Side-chain replacements in a nanobody designed against a sensor histidine kinase

The target was a sensor histidine kinase from Streptosporangium canum.

Target sequence: MSLAGEAESARSVLAAAGIEVELALAHEELPAEVENVLGTVLREAVTNVLTHSSARHCAITTVTEEDTVRLRVCNDGVRSDRGRPGSAGIGNLTTRLAALDGRLGTAREDGWFELTAQAPVTRRPSPLPAG

Starting nanobody, numbered sequentially rather than by an antibody scheme: DVQLQESGGGLVQAGGSLRLSCAASGSTFGPYFNGWWRQAPGKEREFVARINPDGSTFLADSVKGRFTISIDSAENTLALQMNRLKPEDTAVYYCFATRKSSYWGQGTQVTVSS

Co-folded model of the target and the binder:
Amino acid sequence: MSLAGEAESARSVLAAAGIEVELALAHEELPAEVENVLGTVLREAVTNVLTHSSARHCAITTVTEEDTVRLRVCNDGVRSDRGRPGSAGIGNLTTRLAALDGRLGTAREDGWFELTAQAPVTRRPSPLPAG
Amino acid sequence: DVQLQESGGGLVQAGGSLRLSCAASGSTFGPYFNGWWRQAPGKEREFVARINPDGSTFLADSVKGRFTISIDSAENTLALQMNRLKPEDTAVYYCFATRKSSYWGQGTQVTVSS
Repeated sequence: MSLAGEAESARSVLAAAGIEVELALAHEELPAEVENVLGTVLREAVTNVLTHSSARHCAITTVTEEDTVRLRVCNDGVRSDRGRPGSAGIGNLTTRLAALDGRLGTAREDGWFELTAQAPVTRRPSPLPAG
Repeated sequence: DVQLQESGGGLVQAGGSLRLSCAASGSTFGPYFNGWWRQAPGKEREFVARINPDGSTFLADSVKGRFTISIDSAENTLALQMNRLKPEDTAVYYCFATRKSSYWGQGTQVTVSS
């Protein structure tokens, strides 16, 4: 499934669960490996929103800038530090993104949680001239 | 594939109570985010309540303090206890289960007379 397809699925699941979703996708076509990892990150982020927060709002954005794709997932309704279990999935995804020269970061401020995942898009070599 | 069927709707006087139930076949409620939406005639659907796999609950402000959501794991049923009903609660109530895909019931009518 494409990253855009994963994002539409995420919006549908979150909306069914009563969360108001803003979706803004502005990424360009991605290498398959990058797209697969970001799709997995998005699925894990959605599970975390639903399981570990009292979110009423969630924003999912993608952008490609200077050959780097960035996925951002933000939600409100963040509980106290002791109310959220650790996630082994985040550690695994950090490793997978690092293998693609990317990174995964999280931040928490003022009742909001933000997950940011980014990776370079691989440029294809120029074809050899015909003949 | 999950099939959902609501029951327990009906006509009730304002101030009264009803308990809606939702039965699932094809899976249990445990791994899902489960809940209720409602739709009054001519209006858009409105979120009512959900219960998460860890047992935590989330209710719309319009029903907080009056409605309670629960799962009976032994009976594999999702319940919505509705107390102190008002005419504005009149709607078709739909249960849902969602995780990767979303499944919906066919709805049960609740009518609250003044």

Every structure and every effect on binding described here was predicted by computer, and none was measured.

Round 1 made the replacement Phe58→Leu in the binder's CDR2, and predicted binding improved. The phenylalanine had rested against the target's Ser54, whereas the smaller leucine lay against Arg56 in the same loop, and the nanobody shifted its pose. Binder Arg50 gained hydrogen bonds to the backbone of target Ser54 and Ala55, and binder Phe33 reached target Ala17. In exchange, binder Phe47 and Arg50 stopped packing against Ala17, and binder Asn52 lost its hydrogen bond to the backbone of target Leu50. The benefit may have come from this wider resettling as much as from the leucine's own contact. The variant became the parent sequence.

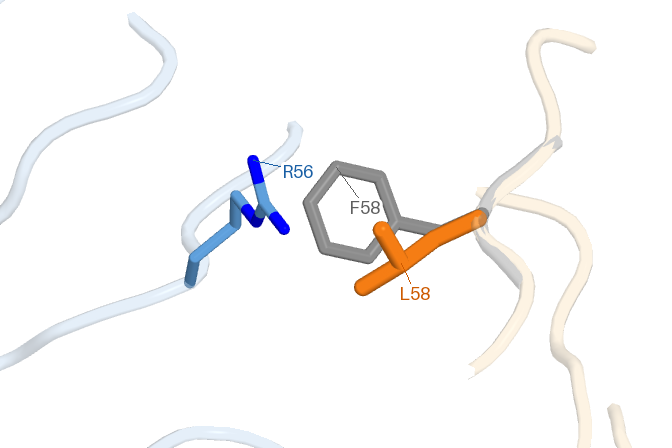
Phe58→Leu beside target Arg56, with the old binder laid onto the new pose, the old side chain in gray, the new one in orange and the target in blue. These views use one predicted model apiece and draw its polar contacts as dashes; some don't hold up in repeat predictions, and the text doesn't count them.

In round 2, Arg50→Ile in CDR2 ranked far worse than the parent sequence. The arginine had been hydrogen-bonded to the target's backbone at Ala17, Gly18, Ser54 and Ala55, linking the end of a helix to a neighboring loop. With isoleucine, the model could not place the binder with confidence. A hydrocarbon side chain has no donors to offer backbone oxygens, which probably contributed to the loss.

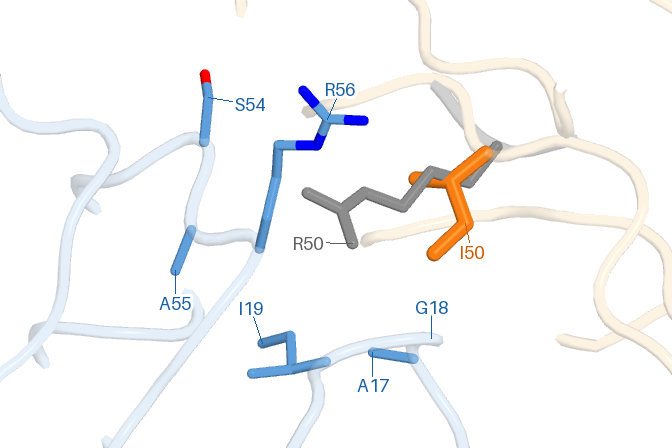
Arg50→Ile, laid onto the earlier pose, with target Ala17 to Ile19 and Ser54 to Arg56.

Round 3 tried Thr98→Trp in CDR3, which made the design much less likely to bind, by the model. The threonine had been nestled against target Ala17 and Leu50, both in helices, and no reliable complex emerged for the variant. Although tryptophan often suits hydrophobic surfaces, its double ring was probably too large for a space occupied by threonine.

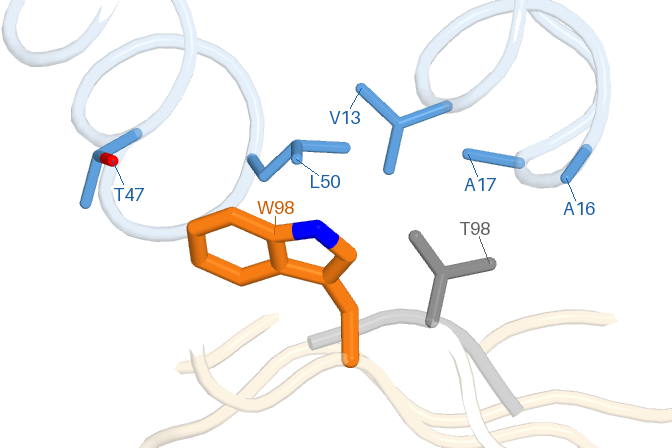
Thr98→Trp among target Val13, Ala16, Ala17, Thr47 and Leu50.

Arg50→Tyr followed in round 4 and sharply reduced predicted binding. Where arginine had tied CDR2 to the target's backbone, tyrosine left the binder's placement uncertain. Its hydroxyl can donate a hydrogen bond, but a lone donor on a rigid ring seems a poor substitute for a broad guanidinium group on a flexible stalk.

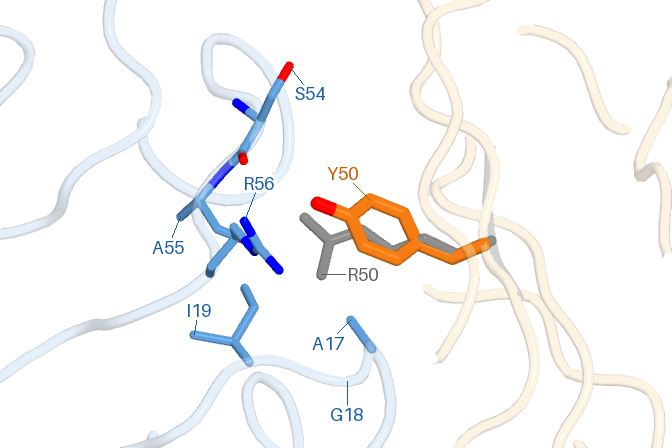
Arg50→Tyr, superimposed on the earlier pose, near target Ala17, Gly18, Ser54 and Ala55.

With Ser102→Ala in CDR3, the design in round 5 ranked better. The serine had only grazed target Ser12, Val13 and Ala16, and the alanine stayed in similarly light contact with Val13 and Ala16. Nearby, binder Thr98 exchanged its contact with target Leu50 for one with Ala16. Removing a hydroxyl may have suited this nonpolar stretch of helix, though such faint contacts leave the reason uncertain. Ala102 joined Leu58 in the parent sequence.

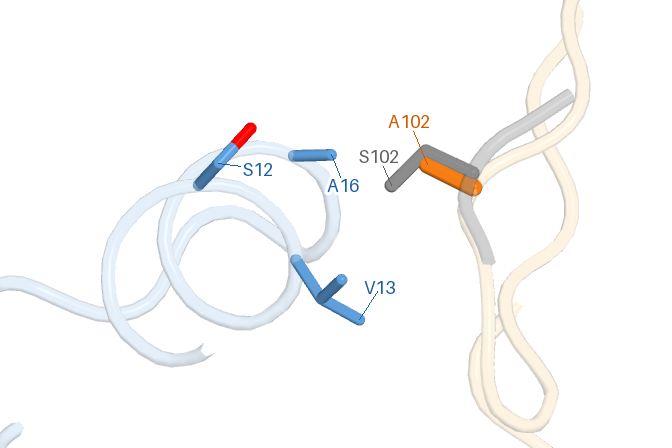
Ser102→Ala next to target Ser12, Val13 and Ala16.

Round 6 introduced Asp54→Tyr in CDR2, and the result ranked worse than the updated parent sequence. The aspartate had lain just within reach of target Arg79, while the tyrosine leaned on target Thr51. Binder Tyr32 gained a hydrogen bond to target Thr47 and packing against Thr47 and Leu50. However, binder Phe33 came away from target Ile19 and Ser54, and binder Arg50 lost its bond to the Ser54 backbone. The new contacts were apparently worth less than those they displaced.

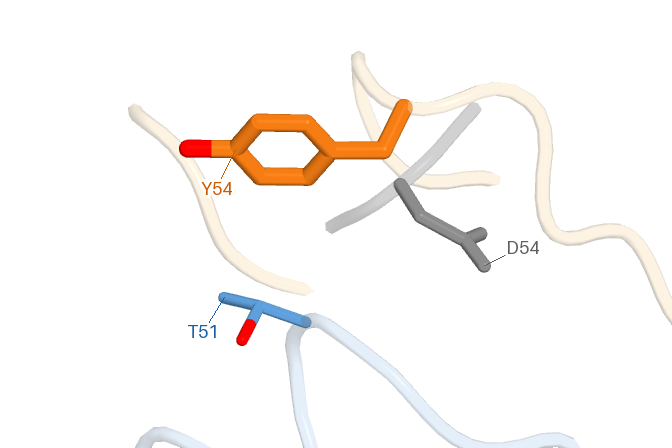
Asp54→Tyr beside target Thr51, with the old binder laid onto the new pose.

The replacement in round 7, Pro31→Lys in CDR1, greatly reduced predicted binding. The proline had made only glancing contact with target Thr51, yet the lysine variant had no convincing bound arrangement. That contact does not explain so large an effect. Because proline restricts the backbone, one possibility is that it held CDR1 in a shape that presented the binder's Tyr32 and Phe33 to the target.

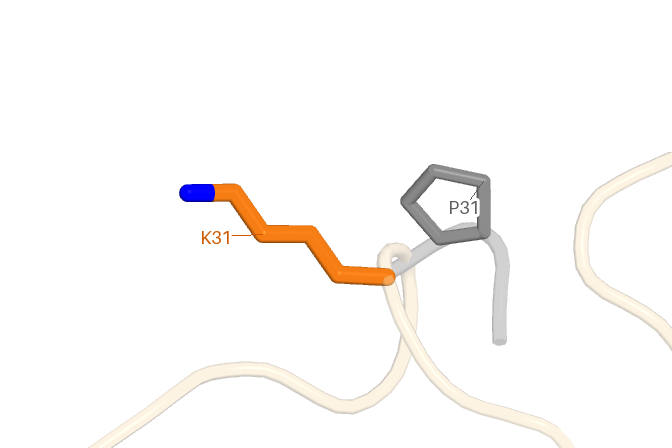
Pro31→Lys, laid onto the earlier pose, with no target residue close enough to be drawn.

Round 8 tested Pro53→Ser in CDR2, and it ranked far worse. The serine preserved the proline's packing against target Thr51 and added a hydrogen bond to the backbone of the target's own Ser53, while binder Thr98 lost contact with target Ala16. These modest changes hardly account for the drop. A more flexible CDR2 may have cost more than the added hydrogen bond returned.

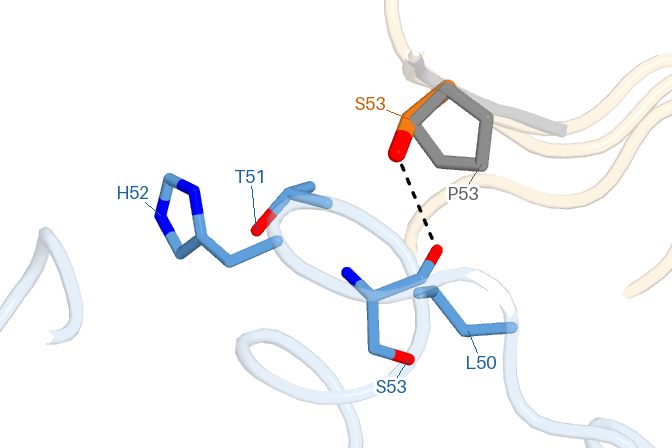
Binder Pro53→Ser with target Leu50, Thr51, His52 and Ser53.

After Lys100→Arg in CDR3, in round 9, predicted binding was essentially unchanged. Both side chains merely brushed target Val13, and binder Thr98 again slipped off target Ala16, this time with no evident penalty. Exchanging one long, positively charged residue for another at the edge of the interface presumably preserved what mattered there. The parent sequence kept its lysine.

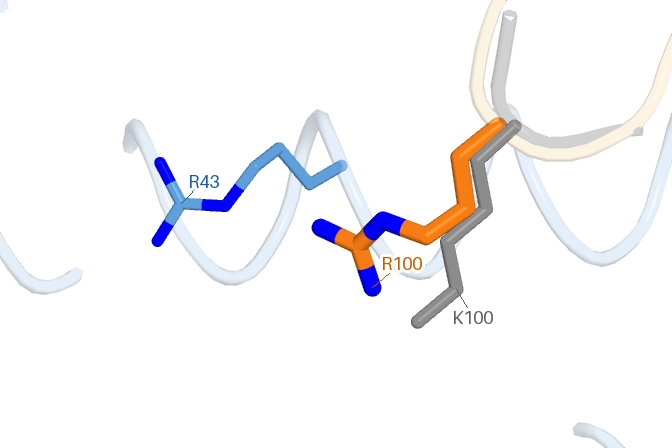
Lys100→Arg shown with target Arg43.

Round 10 made Arg50→Pro, leaving the nanobody far less likely to bind, by the model. In the parent sequence, the arginine bonded to the backbone of target Ala17, Ser54 and Ala55. Proline cannot donate such bonds and may also have distorted the binder's local structure, and the variant found no dependable position on the target. Together with isoleucine and tyrosine, it pointed to a need for arginine's reach and hydrogen bonding.

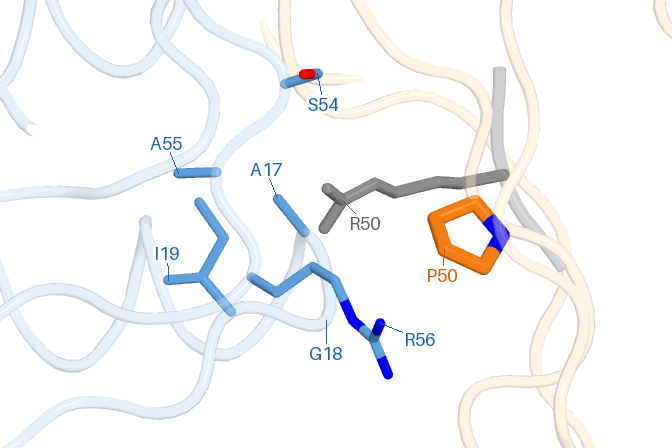
Arg50→Pro, overlaid on the earlier pose, with target Ala17 to Ile19 and Ser54 to Arg56.

In round 11, Thr98→Lys ranked far below the parent sequence. The threonine had sat against target Ala16 and Ala17, and with lysine the model settled on no trustworthy complex. Alanine methyl groups offer nothing to compensate a buried charge, so both the length and the charge of lysine could have counted against it.

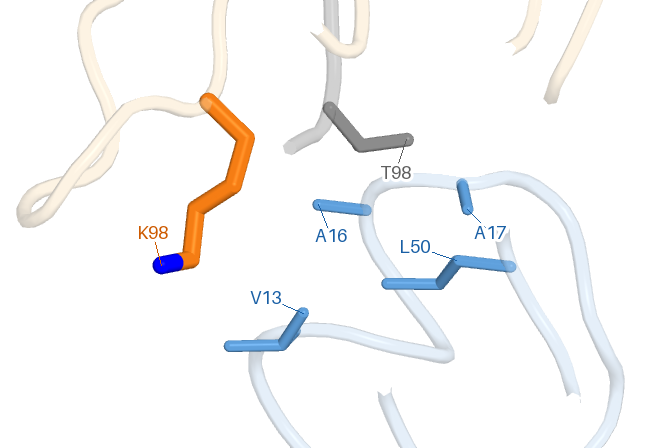
Thr98→Lys facing target Val13, Ala16, Ala17 and Leu50.

Lys100→Trp, in round 12, brought a large reduction in predicted binding. The lysine had scarcely met target Val13, but the tryptophan variant could not be positioned reliably, so the direct contact gives little explanation. Since arginine had been tolerated, this CDR3 position may favor a flexible, positively charged side chain over a bulky aromatic one.

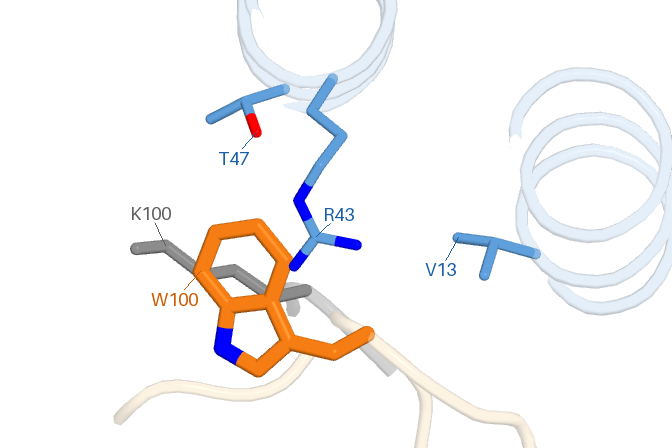
Lys100→Trp with target Val13, Arg43 and Thr47.

Round 13 applied Ala102→Gly, and the design ranked much worse. The alanine had only skimmed target Val13 and Ala16, yet without its methyl group the binding mode became uncertain. Alanine had now outranked both serine and glycine, so smaller was not simply better. Glycine may have loosened CDR3 as well as removing a little nonpolar surface.

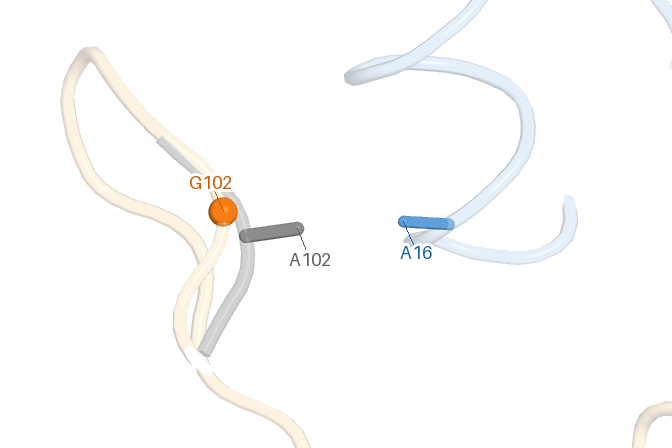
Ala102→Gly beside target Ala16.

In round 14, Phe96→Trp in CDR3 made binding much less likely, by the model. Both rings lay against target Ala16 and Ala17, so the contacts alone do not explain the difference. The larger indole may have fitted less comfortably between the target helix and the surrounding binder residues, even while touching the same partners.

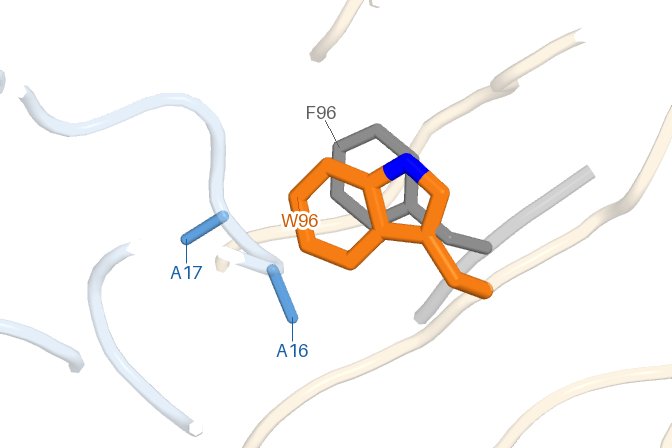
Phe96→Trp against target Ala16 and Ala17.

Round 15 brought Asn52→Leu to CDR2, and predicted binding fell steeply. The asparagine had been tucked against target Ser54, while the leucine variant yielded no well-defined complex. The two side chains are similar in size, which suggests that the polar amide suited this serine-bearing loop better than a hydrocarbon did, or that it helped shape CDR2.

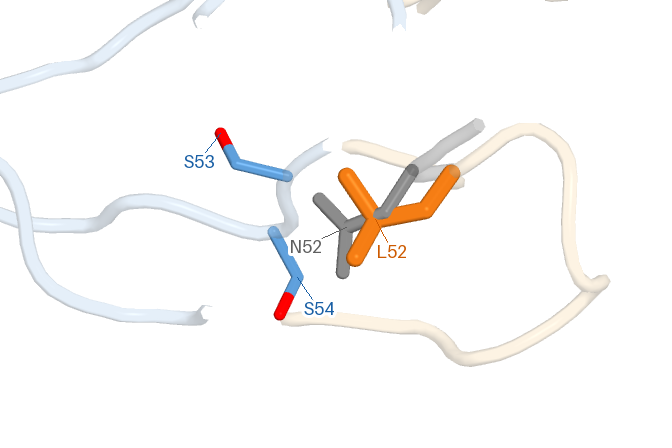
Asn52→Leu, laid onto the earlier pose, near target Ser53 and Ser54.

With Thr98→Asp, round 16 produced a design that ranked far worse. Threonine's packing against target Ala16 and Ala17 gave way to a complex the model could not resolve confidently. Aspartate is close to threonine in size, so the likelier problem was a charge against a nonpolar surface. Taken with tryptophan and lysine, it suggested that this position needed to be both compact and uncharged.

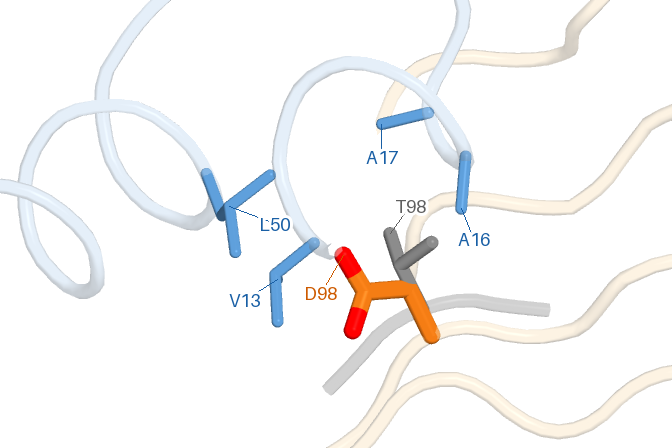
Thr98→Asp among target Val13, Ala16, Ala17 and Leu50.

In round 17, Phe33→Asp in CDR1 strongly reduced predicted binding. The ring had spanned target Ala17, Ile19, Leu50 and Ser54, of which aspartate retained only Leu50. Binder Arg50 lost its hydrogen bond to target Ser54, and binder Asn52 traded its packing there for a bond to the backbone of target Ser53. Binder Phe47 and Arg50 regained packing against target Ala17, but these adjustments apparently could not replace an aromatic ring covering a largely hydrophobic patch.

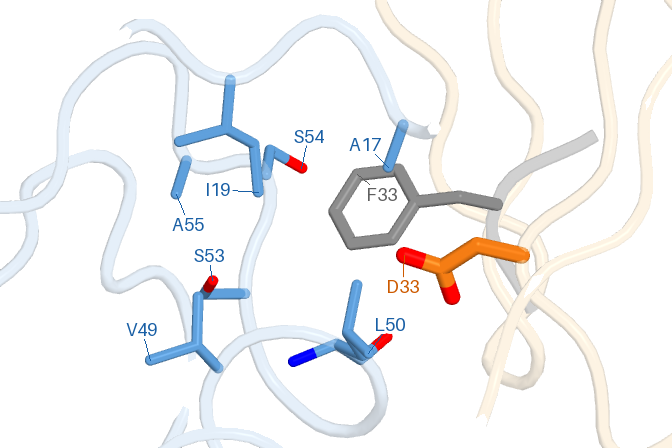
Phe33→Asp with surrounding target residues, including Ala17, Ile19, Leu50 and Ser54.

The best design overall was the parent sequence established in round 5, carrying Phe58→Leu + Ser102→Ala. It ranked far better than the starting nanobody, and its interface was predicted with moderate confidence.

Final sequence: DVQLQESGGGLVQAGGSLRLSCAASGSTFGPYFNGWWRQAPGKEREFVARINPDGSTLLADSVKGRFTISIDSAENTLALQMNRLKPEDTAVYYCFATRKSAYWGQGTQVTVSS

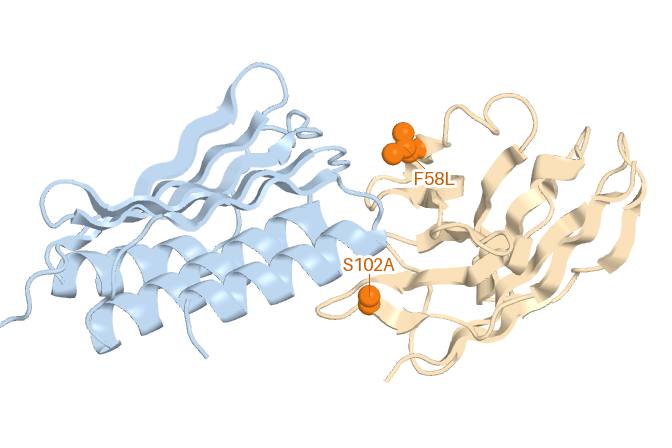
The whole final complex, with the target in pale blue, the binder in pale orange and the changed side chains, Leu58 and Ala102, as orange spheres.

Against this target, the predictions favored a binder that covered the helix end at Ala16 and Ala17 with uncharged side chains and offered hydrogen bonds to the nearby backbone. On the binder, that meant an aromatic Phe33 reaching across to target Ile19 and Leu50, phenylalanine rather than tryptophan at position 96, and a compact, neutral Thr98. Binder Arg50 bridged the helix end and the target loop at Ser54 and Ala55, and no alternative tried there came close. The binder's Tyr32, Trp37, Phe47 and Trp104 also lined the interface, but their preferences went untested.

Around that center, the predictions favored leucine over phenylalanine at binder position 58, alanine at 102, polar asparagine at 52, aspartate over tyrosine at 54, and either lysine or arginine at 100. They argued against placing charge on the target's nonpolar patch, adding bulky rings to CDR3, and removing the binder's Pro31 or Pro53 or putting glycine at 102, changes that may loosen its loops. They also counseled against gaining new contacts at the expense of those made by binder Phe33 and Arg50.